Nanobody variants against ribosomal protein bL21

A single phenylalanine, flanked on its strand by a glutamine and a lysine, is the only aromatic residue in the site studied here. It belongs to the target, the large ribosomal subunit protein bL21 from Gammaproteobacteria.

Target sequence: MQAIISSGGKQFKVGKGSKINVEKLNLNVGDKIIFDKVLAIIAENSNVIGKPHIEGASVDGKIIEQYRGEKVTIIKFKRRKHYKKKQGHRQNYTRVEILKIKDK

Starting binder, a 117-residue nanobody: EVQLVESGGGLVQTGGSLRLSCTASGSDFIFDLMGWYRQVPGTQYELVAGISIRGSTTYEDSVKGRFTISRDNAKNTLYLQMNSLKPEDTGMYYCAGVSLLELTVSWGQGTQVTVSS

In silico complex, binder last:
């Protein structure tokens, strides 16, 4: 059984045991989470498409990691002036393990 | 940008038949799952029939044996053959598709089916 869920404006295809990196959530490692924005459920006996979400459906997960991503350095060159411009960017993630897909 | 366009709806007498079509445009990909949904005024959307890219089908109990869903992956088109129509089949019929590549759900604007006594 697989589902498409929405979290933080992004979509994820998940099944039991999937590990996804979502936008940072203010939760502790080991905490449970419920994703209630389920766009579709894909199963051998049940194929359901939400408009936009499937009412009553949810996906259970567990927080397995909270991390602050590596700083990404963007270097811009202006050849005629022989100088460098550096820009830093940092991405923050919550890693979630999917425990169960509830289609009702 | 993907657009789903339904056609084939109309007015038909009890016992009659209609064939609905749904064509996807503006897409270079095939939907992994497609389906027909209907809404009778004052009710929630109801799955009528679904079909996967591999041809696996699902039907709502009240339409089993009367409706047949099919798809032509080369034409990116979904069909619903509706036979032995009843007044309770009256409603707005919507085509929907799921793309696992794009992680998106797309819906058409619907086609009206009206079954008279």
């Amino acid at each position: 059984m697989q589902a498409i869920i929405s979290s933080g404006g992004k979509q994820f295809k998940v099944g039991k045991g999937s590990k996804i990196n979502v936008e940072k959530l203010n939760l502790n490692v080991g905490d449970k989470i419920i994703f209630d924005k389920v766009l579709a459920i894909i199963a051998e006996n049940s194929n359901v498409i939400g408009k936009p979400h499937i009412e009553g459906a949810s996906v259970d997960g567990k927080i397995i990691e909270q991390y602050r991503g590596e700083k990404v350095t963007i270097i811009k060159f202006k050849r005629r002036k022989h100088y460098k411009k550096k820009q830093g960017h940092r991405q923050n993630y919550t890693r979630v393990e999917i425990l169960k897909i509830k289609d009702k | 940008e993907v657009q789903l366009v339904e056609s084939g709806g109309g007015l038909v007498q009890t016992g009659g038949s209609l064939r609905l079509s749904c064509t996807a445009s503006g897409s270079d990909f095939i939907f992994d799952l497609m389906g027909w949904y209907r809404q009778v005024p004052g009710t929630q959307y109801e799955l009528v029939a679904g079909i996967s890219i591999r041809g696996s089908t699902t039907y709502e109990d009240s339409v089993k044996g009367r409706f047949t869903i099919s798809r032509d992956n080369a034409k990116n088109t979904l069909y619903l053959q509706m036979n032995s129509l009843k007044p309770e089949d009256t409603g707005m019929y919507y085509c929907a598709g799921v793309s696992l590549l794009e992680l998106t759900v797309s819906w058409g604007q619907g086609t009206q089916v009206t079954v008279s006594s």

However plausible they look, all structures and binding effects here are computed, not measured. Numbering runs sequentially along each chain and follows no antibody scheme. Each variant is made from, and compared with, the working design, meaning the best one so far.

Variant 1. Binder Leu33, in CDR1, mutates to Ile. The starting design has no reliable placement on the target, so the leucine's contacts are unknown. In a word, the prediction for this mutation is better. Ile33 rests against target Ile42 and Asn47, and its branch close to the backbone may fit that spot more snugly. The mutation is kept.

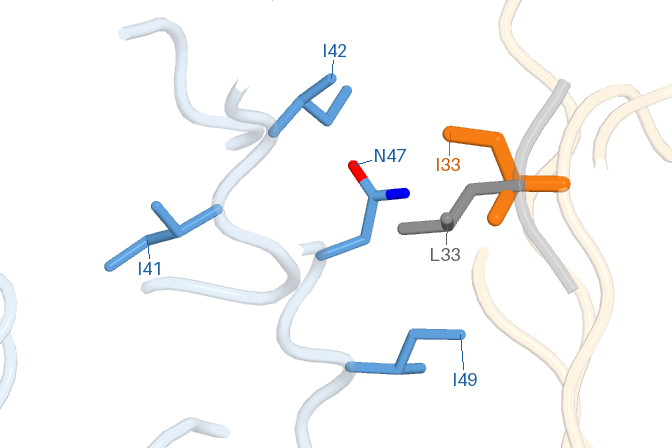
Leu33 to Ile, with the old side chain in gray, the new one in orange, and target Ile41, Ile42, Asn47 and Ile49 in blue. Each close-up shows one of several predicted models, with close polar atoms joined by dashes; the discussion ignores those that don't recur across predictions.

Variant 2. The binder takes Ser52 to Thr in CDR2 and Val98 to Leu in CDR3. Ser52 has no consistent partner, while Val98 lies against target Ala40 and Ile49. Our model estimates that the pair boosts binding. Thr52 grazes target Asn47, Leu98 adds target Ile42 to the valine's contacts, and binder Thr58 settles against target Asn45. Leucine plausibly fills the hydrophobic patch better, but neither mutation is tested alone. Both carry forward.

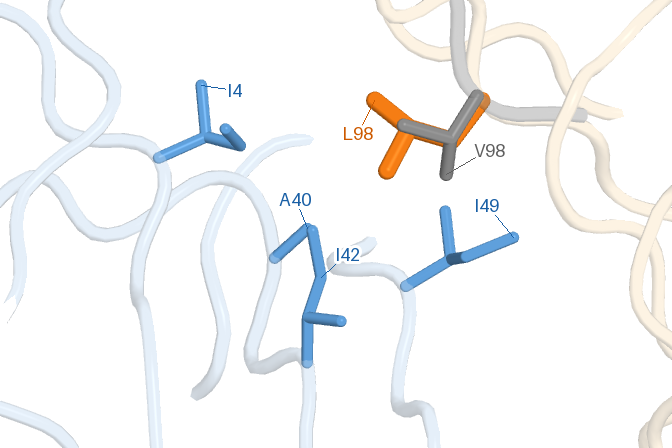
Val98 to Leu, beside target Ile4, Ala40, Ile42 and Ile49.

Variant 3. Let's talk about Val105 to Glu, at a CDR3 position that touches target Leu39 and Ile49. It is predicted to hurt binding severely. No dependable complex emerges, probably because burying a carboxylate against two hydrocarbon side chains strips away its water without supplying a partner. Val105 stays.

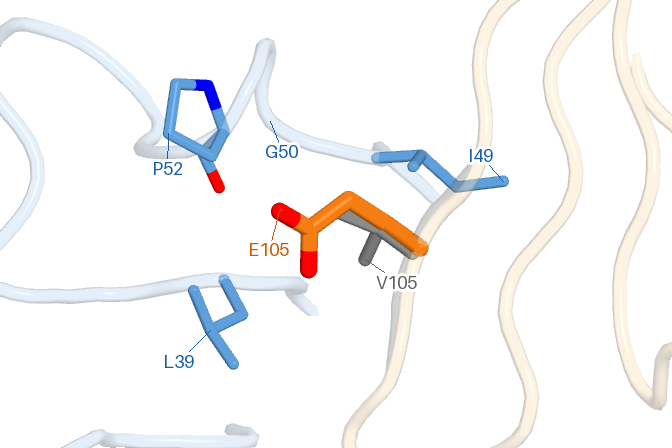
Val105 to Glu, laid onto the earlier design's pose, with target Leu39, Ile49, Gly50 and Pro52.

Variant 4. Binder Thr58 (CDR2) becomes Ile and Leu100 (CDR3) becomes Phe. The threonine leans on target Asn45, and the leucine skims target Ile4, Lys13 and Ile42. Through these mutations, modelled affinity falls sharply. The binder has no clear placement. A lost hydroxyl or an ill-fitting ring could be responsible, and the two cannot be separated. Neither mutation is kept.

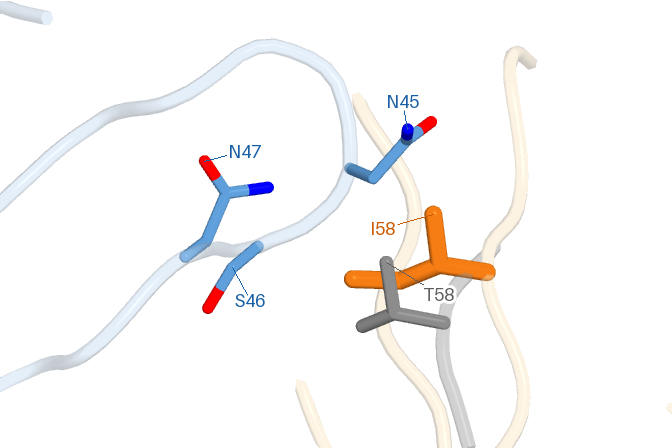
Thr58 to Ile, near target Asn45, Ser46 and Asn47.

Variant 5. Phe31 to Leu changes a CDR1 residue with no lasting target contact. Taken alone, this variant may well bind more tightly than the working design, according to the prediction. Leu31 has no regular partner either, so the contacts do not explain the gain. It joins the working design.

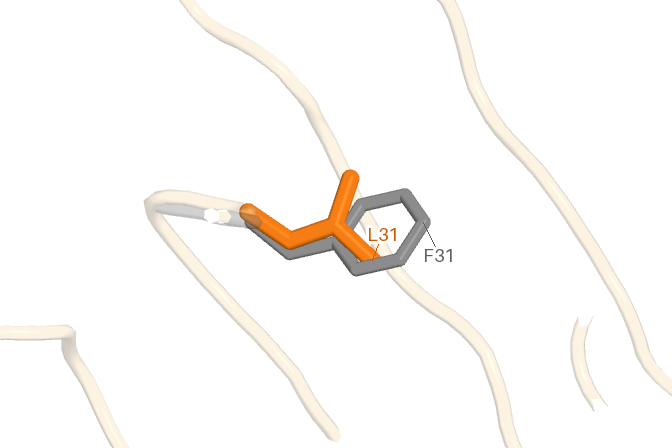
Phe31 to Leu, with no target residue close enough to draw.

Variant 6. Binder Ile33, which sits against target Ile42 and Asn47, mutates to Tyr. For this variant, computed affinity declines steeply. Tyr33 keeps Asn47 but trades Ile42 for target Ile49. Meanwhile binder Leu98 loses Ile49, and binder Val105 loses target Pro52. The large ring seems to intrude on packing that CDR3 otherwise supplies. Ile33 is retained.

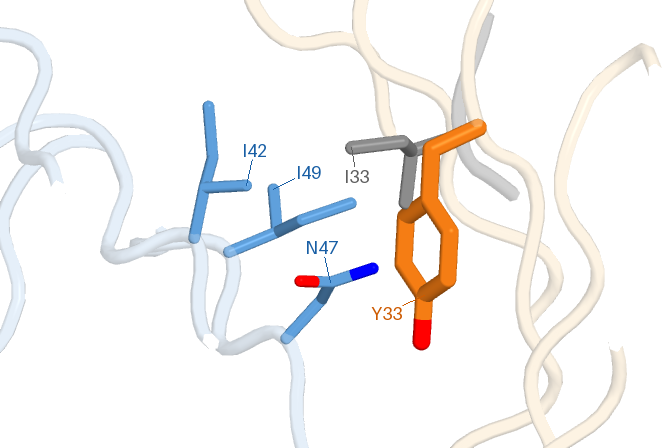
Ile33 to Tyr, with target Ile42, Asn47 and Ile49.

Variant 7. Leu98 to Tyr replaces the CDR3 side chain nestled among target Ala40, Ile42 and Ile49. Summed up briefly, the predicted result is much worse. The model finds no convincing binding arrangement, which suggests that a rigid ring with a polar tip fits poorly in this aliphatic patch. The mutation is dropped.

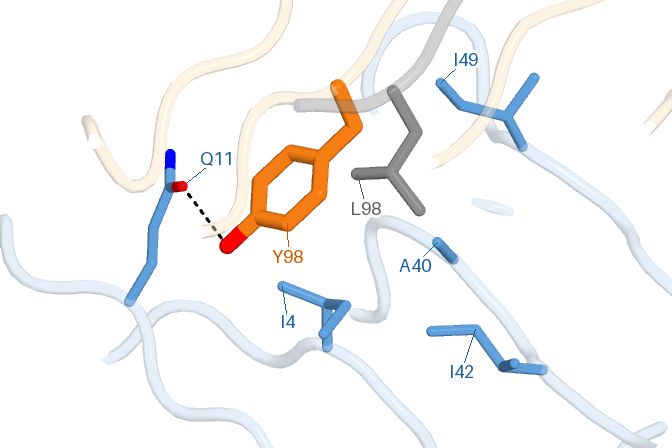
Leu98 to Tyr, among target Ile4, Gln11, Ala40, Ile42 and Ile49.

Variant 8. Binder Leu103, in CDR3, becomes His. The leucine lies across target Ile4, Gln11, Phe12 and Lys13. Our model estimates that the mutation greatly diminishes binding, and it yields no trustworthy complex. Glutamine and lysine have nonpolar stems beneath their polar tips, so this surface may suit leucine's shape and greasiness better than a flat, polar imidazole. Leu103 stays.

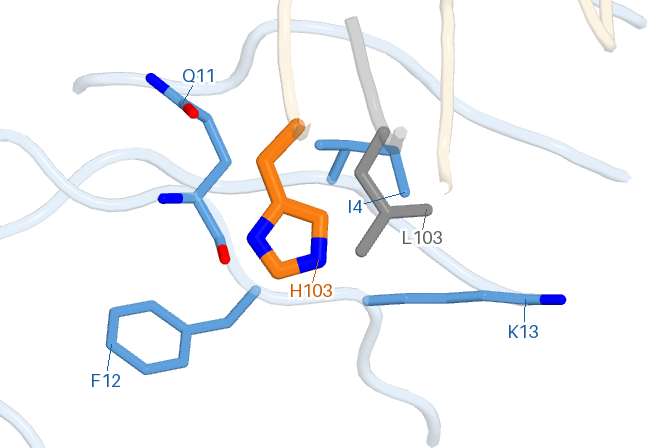
Leu103 to His, with target Ile4, Gln11, Phe12 and Lys13.

Variant 9. Consider Leu98 to Met, where the binder meets target Ala40, Ile42 and Ile49. It is expected to hurt binding badly. Met98 keeps those partners and also reaches target Ile4, but binder Val105 comes away from target Pro52. The longer, more flexible chain may cost more to order, or may shift the loop. An added contact need not mean a better interface, and the working design keeps Leu98.

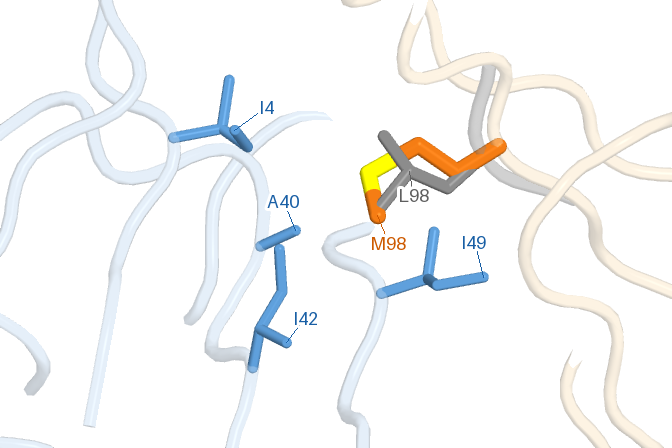
Leu98 to Met, beside target Ile4, Ala40, Ile42 and Ile49.

Variant 10. Leu103 to Thr alters the binder residue covering target Ile4 and Gln11 through Lys13. With the binder so modified, predicted affinity falls a long way. Its position on the target becomes uncertain. Threonine is shorter and more polar, and probably cannot span the same surface. The variant is set aside.

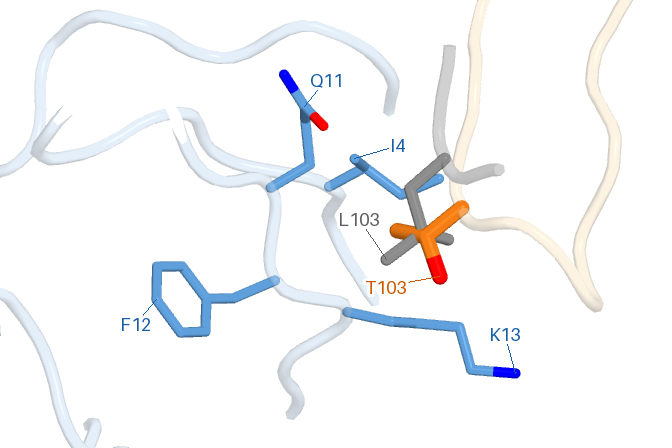
Leu103 to Thr, facing target Ile4, Gln11, Phe12 and Lys13.

Variant 11. Binder Thr58, in contact with target Asn45, mutates to Ser. On its own, this variant is predicted to bind about as tightly as the working design. Ser58 only brushes target Asn45 and Ser46, so the threonine methyl appears to contribute little. With no clear gain, Thr58 remains.

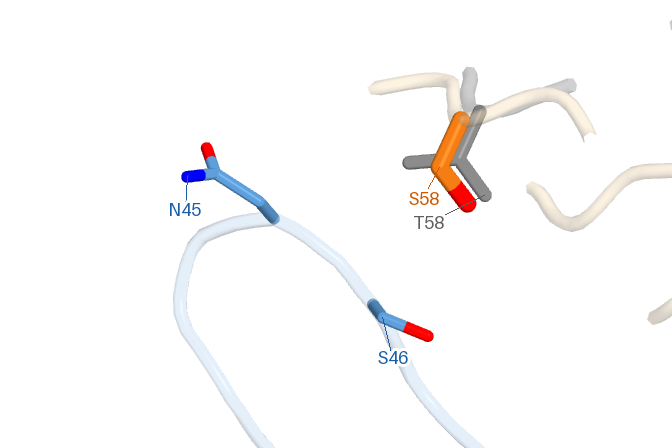
Thr58 to Ser, near target Asn45 and Ser46.

Variant 12. Gly97 to Leu changes a CDR3 residue that lightly touches target Ile49. For this variant, modelled affinity declines heavily. Leu97 still makes only glancing contact with Ile49, while binder Val105 loses target Pro52. The added bulk may distort the loop without offering useful packing in return. Gly97 stays.

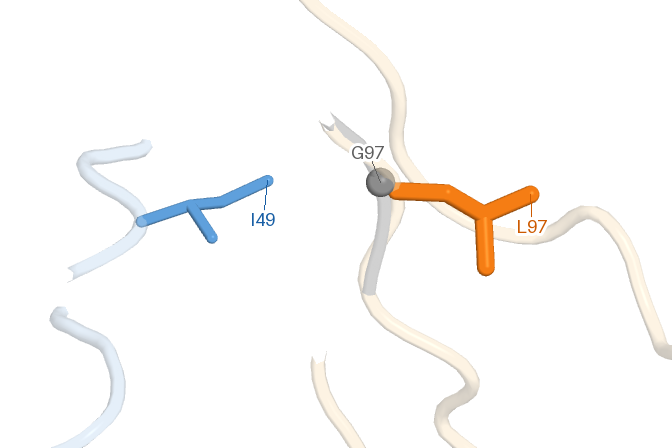
Gly97 to Leu, next to target Ile49.

Variant 13. Binder Leu103, resting on target Ile4, Gln11, Phe12 and Lys13, becomes Phe. If I had to sum up the prediction, it would be far worse. No reliable bound structure results. Since phenylalanine is also hydrophobic, size and shape seem to matter here as well as polarity. The mutation is discarded.

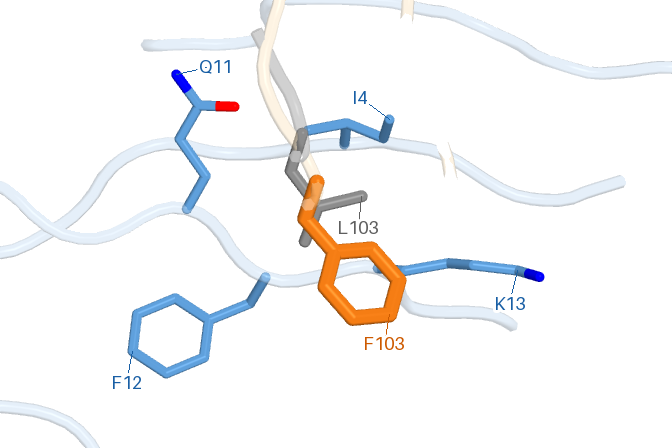
Leu103 to Phe, beside target Ile4, Gln11, Phe12 and Lys13.

Variant 14. Leu101 to Gln affects a CDR3 residue that makes no persistent contact with the target. Our model estimates that it strengthens binding. Gln101 forms no steady contact either, so the interface offers no direct explanation, though a polar amide may be more comfortable if this position faces water. The mutation carries forward.

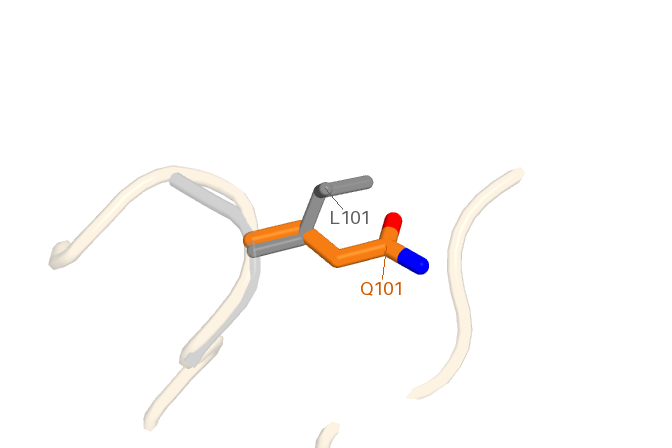
Leu101 to Gln, with no target residue near enough to show.

Variant 15. Let's turn to Ala96 to Ile together with Leu103 to Met, both in CDR3. Ala96 abuts target Ile49, and Leu103 covers target Ile4 and Gln11 through Lys13. The pair is predicted to weaken binding greatly. The binder cannot be placed with confidence. Crowding at position 96, loss of leucine's branched shape at 103, or both could be the cause. Neither mutation is kept.

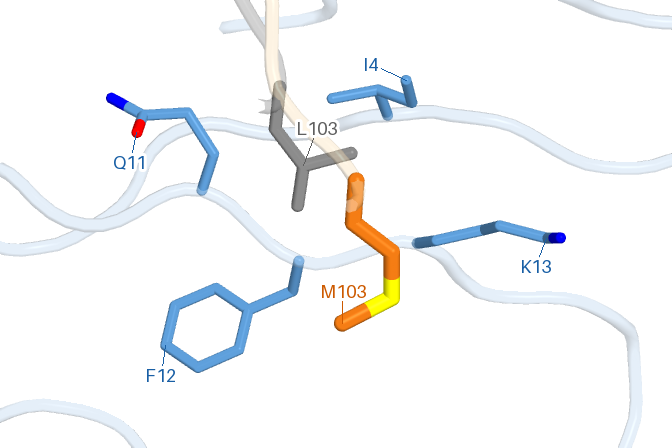
Leu103 to Met, with target Ile4, Gln11, Phe12 and Lys13.

Variant 16. Binder Leu103 mutates to Ile, at its contact with target Ile4, Gln11, Phe12 and Lys13. Through this mutation, computed affinity drops steeply. The model settles on no credible complex. The two residues are isomers, so the position of the branch probably decides the fit. The working design is unchanged.

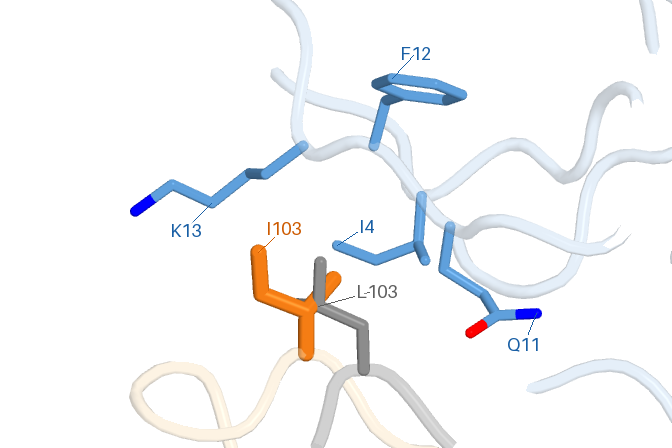
Leu103 to Ile, facing target Ile4, Gln11, Phe12 and Lys13.

Variant 17. CDR3 takes Leu100 to Val and Leu103 to Ala. Leu100 just reaches target Ile4 and Ile42, while Leu103 presses on target Ile4 and Gln11 through Lys13. For this variant, expected affinity declines sharply, and the bound arrangement is unresolved. The single mutations at 103 make alanine the likelier cause, but valine's share is unknown. Both leucines stay.

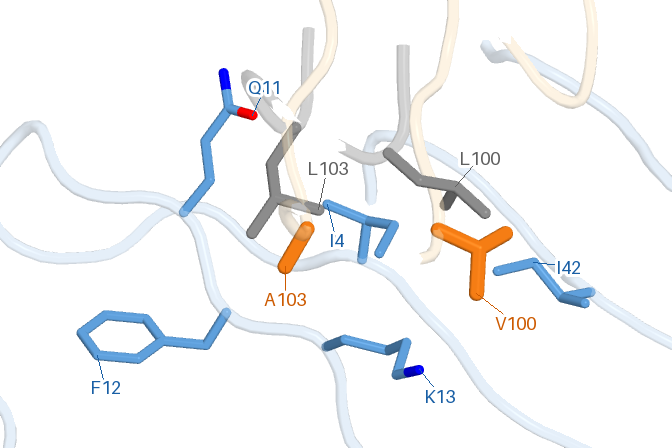
Leu103 to Ala and Leu100 to Val, with target Ile4, Gln11, Phe12, Lys13 and Ile42.

The best design overall is variant 14, which carries Phe31 to Leu, Leu33 to Ile, Ser52 to Thr, Val98 to Leu and Leu101 to Gln. It is predicted to bind far better than the starting design, although confidence in its modelled interface is only moderate.

Final sequence: EVQLVESGGGLVQTGGSLRLSCTASGSDFILDIMGWYRQVPGTQYELVAGITIRGSTTYEDSVKGRFTISRDNAKNTLYLQMNSLKPEDTGMYYCAGLSLQELTVSWGQGTQVTVSS

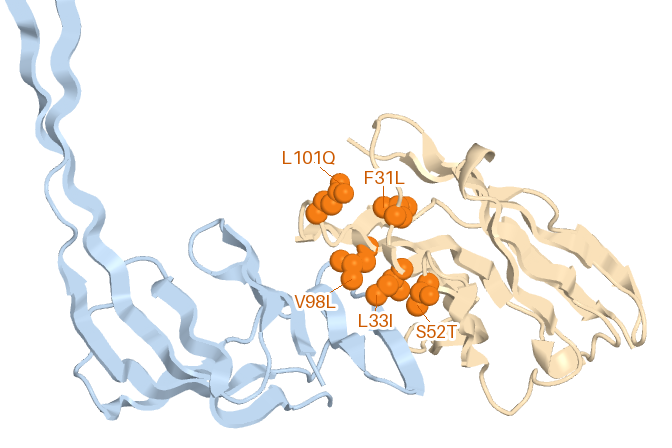
The final complex, with the target in pale blue, the binder in pale orange, and side chains that differ from the start as orange spheres.

Against this target, the predictions favor closely fitted aliphatic side chains laid across the strands. On the binder, Ile33 meets target Ile42 and Asn47, and Leu98 covers target Ala40, Ile42 and Ile49. Binder Ala96 also touches Ile49, while Val105 spans target Leu39, Ile49 and Pro52. Over target Ile4 and Gln11 through Lys13, binder position 103 favors leucine specifically, with even its isomer faring far worse.

Binder framework residues complete the modelled interface, though no variant tests them. Tyr37 hydrogen-bonds to the backbone of target Ile49, Gln44 to target Glu55, and Tyr45 to target Lys51, against which it also rests. Trp107 lies along target Ile49, Gly50 and Lys51 and hydrogen-bonds to the Gly50 backbone. Away from steady contact, the predictions also prefer Leu31 and Gln101 in the binder, and at position 58 they accept either Thr or Ser.

They disfavor the aromatic rings tried at binder positions 33, 98 and 103, methionine at 98, a negative charge at 105 and a bulky replacement for Gly97. Matching the shape of this surface appears to matter more than adding hydrophobic bulk.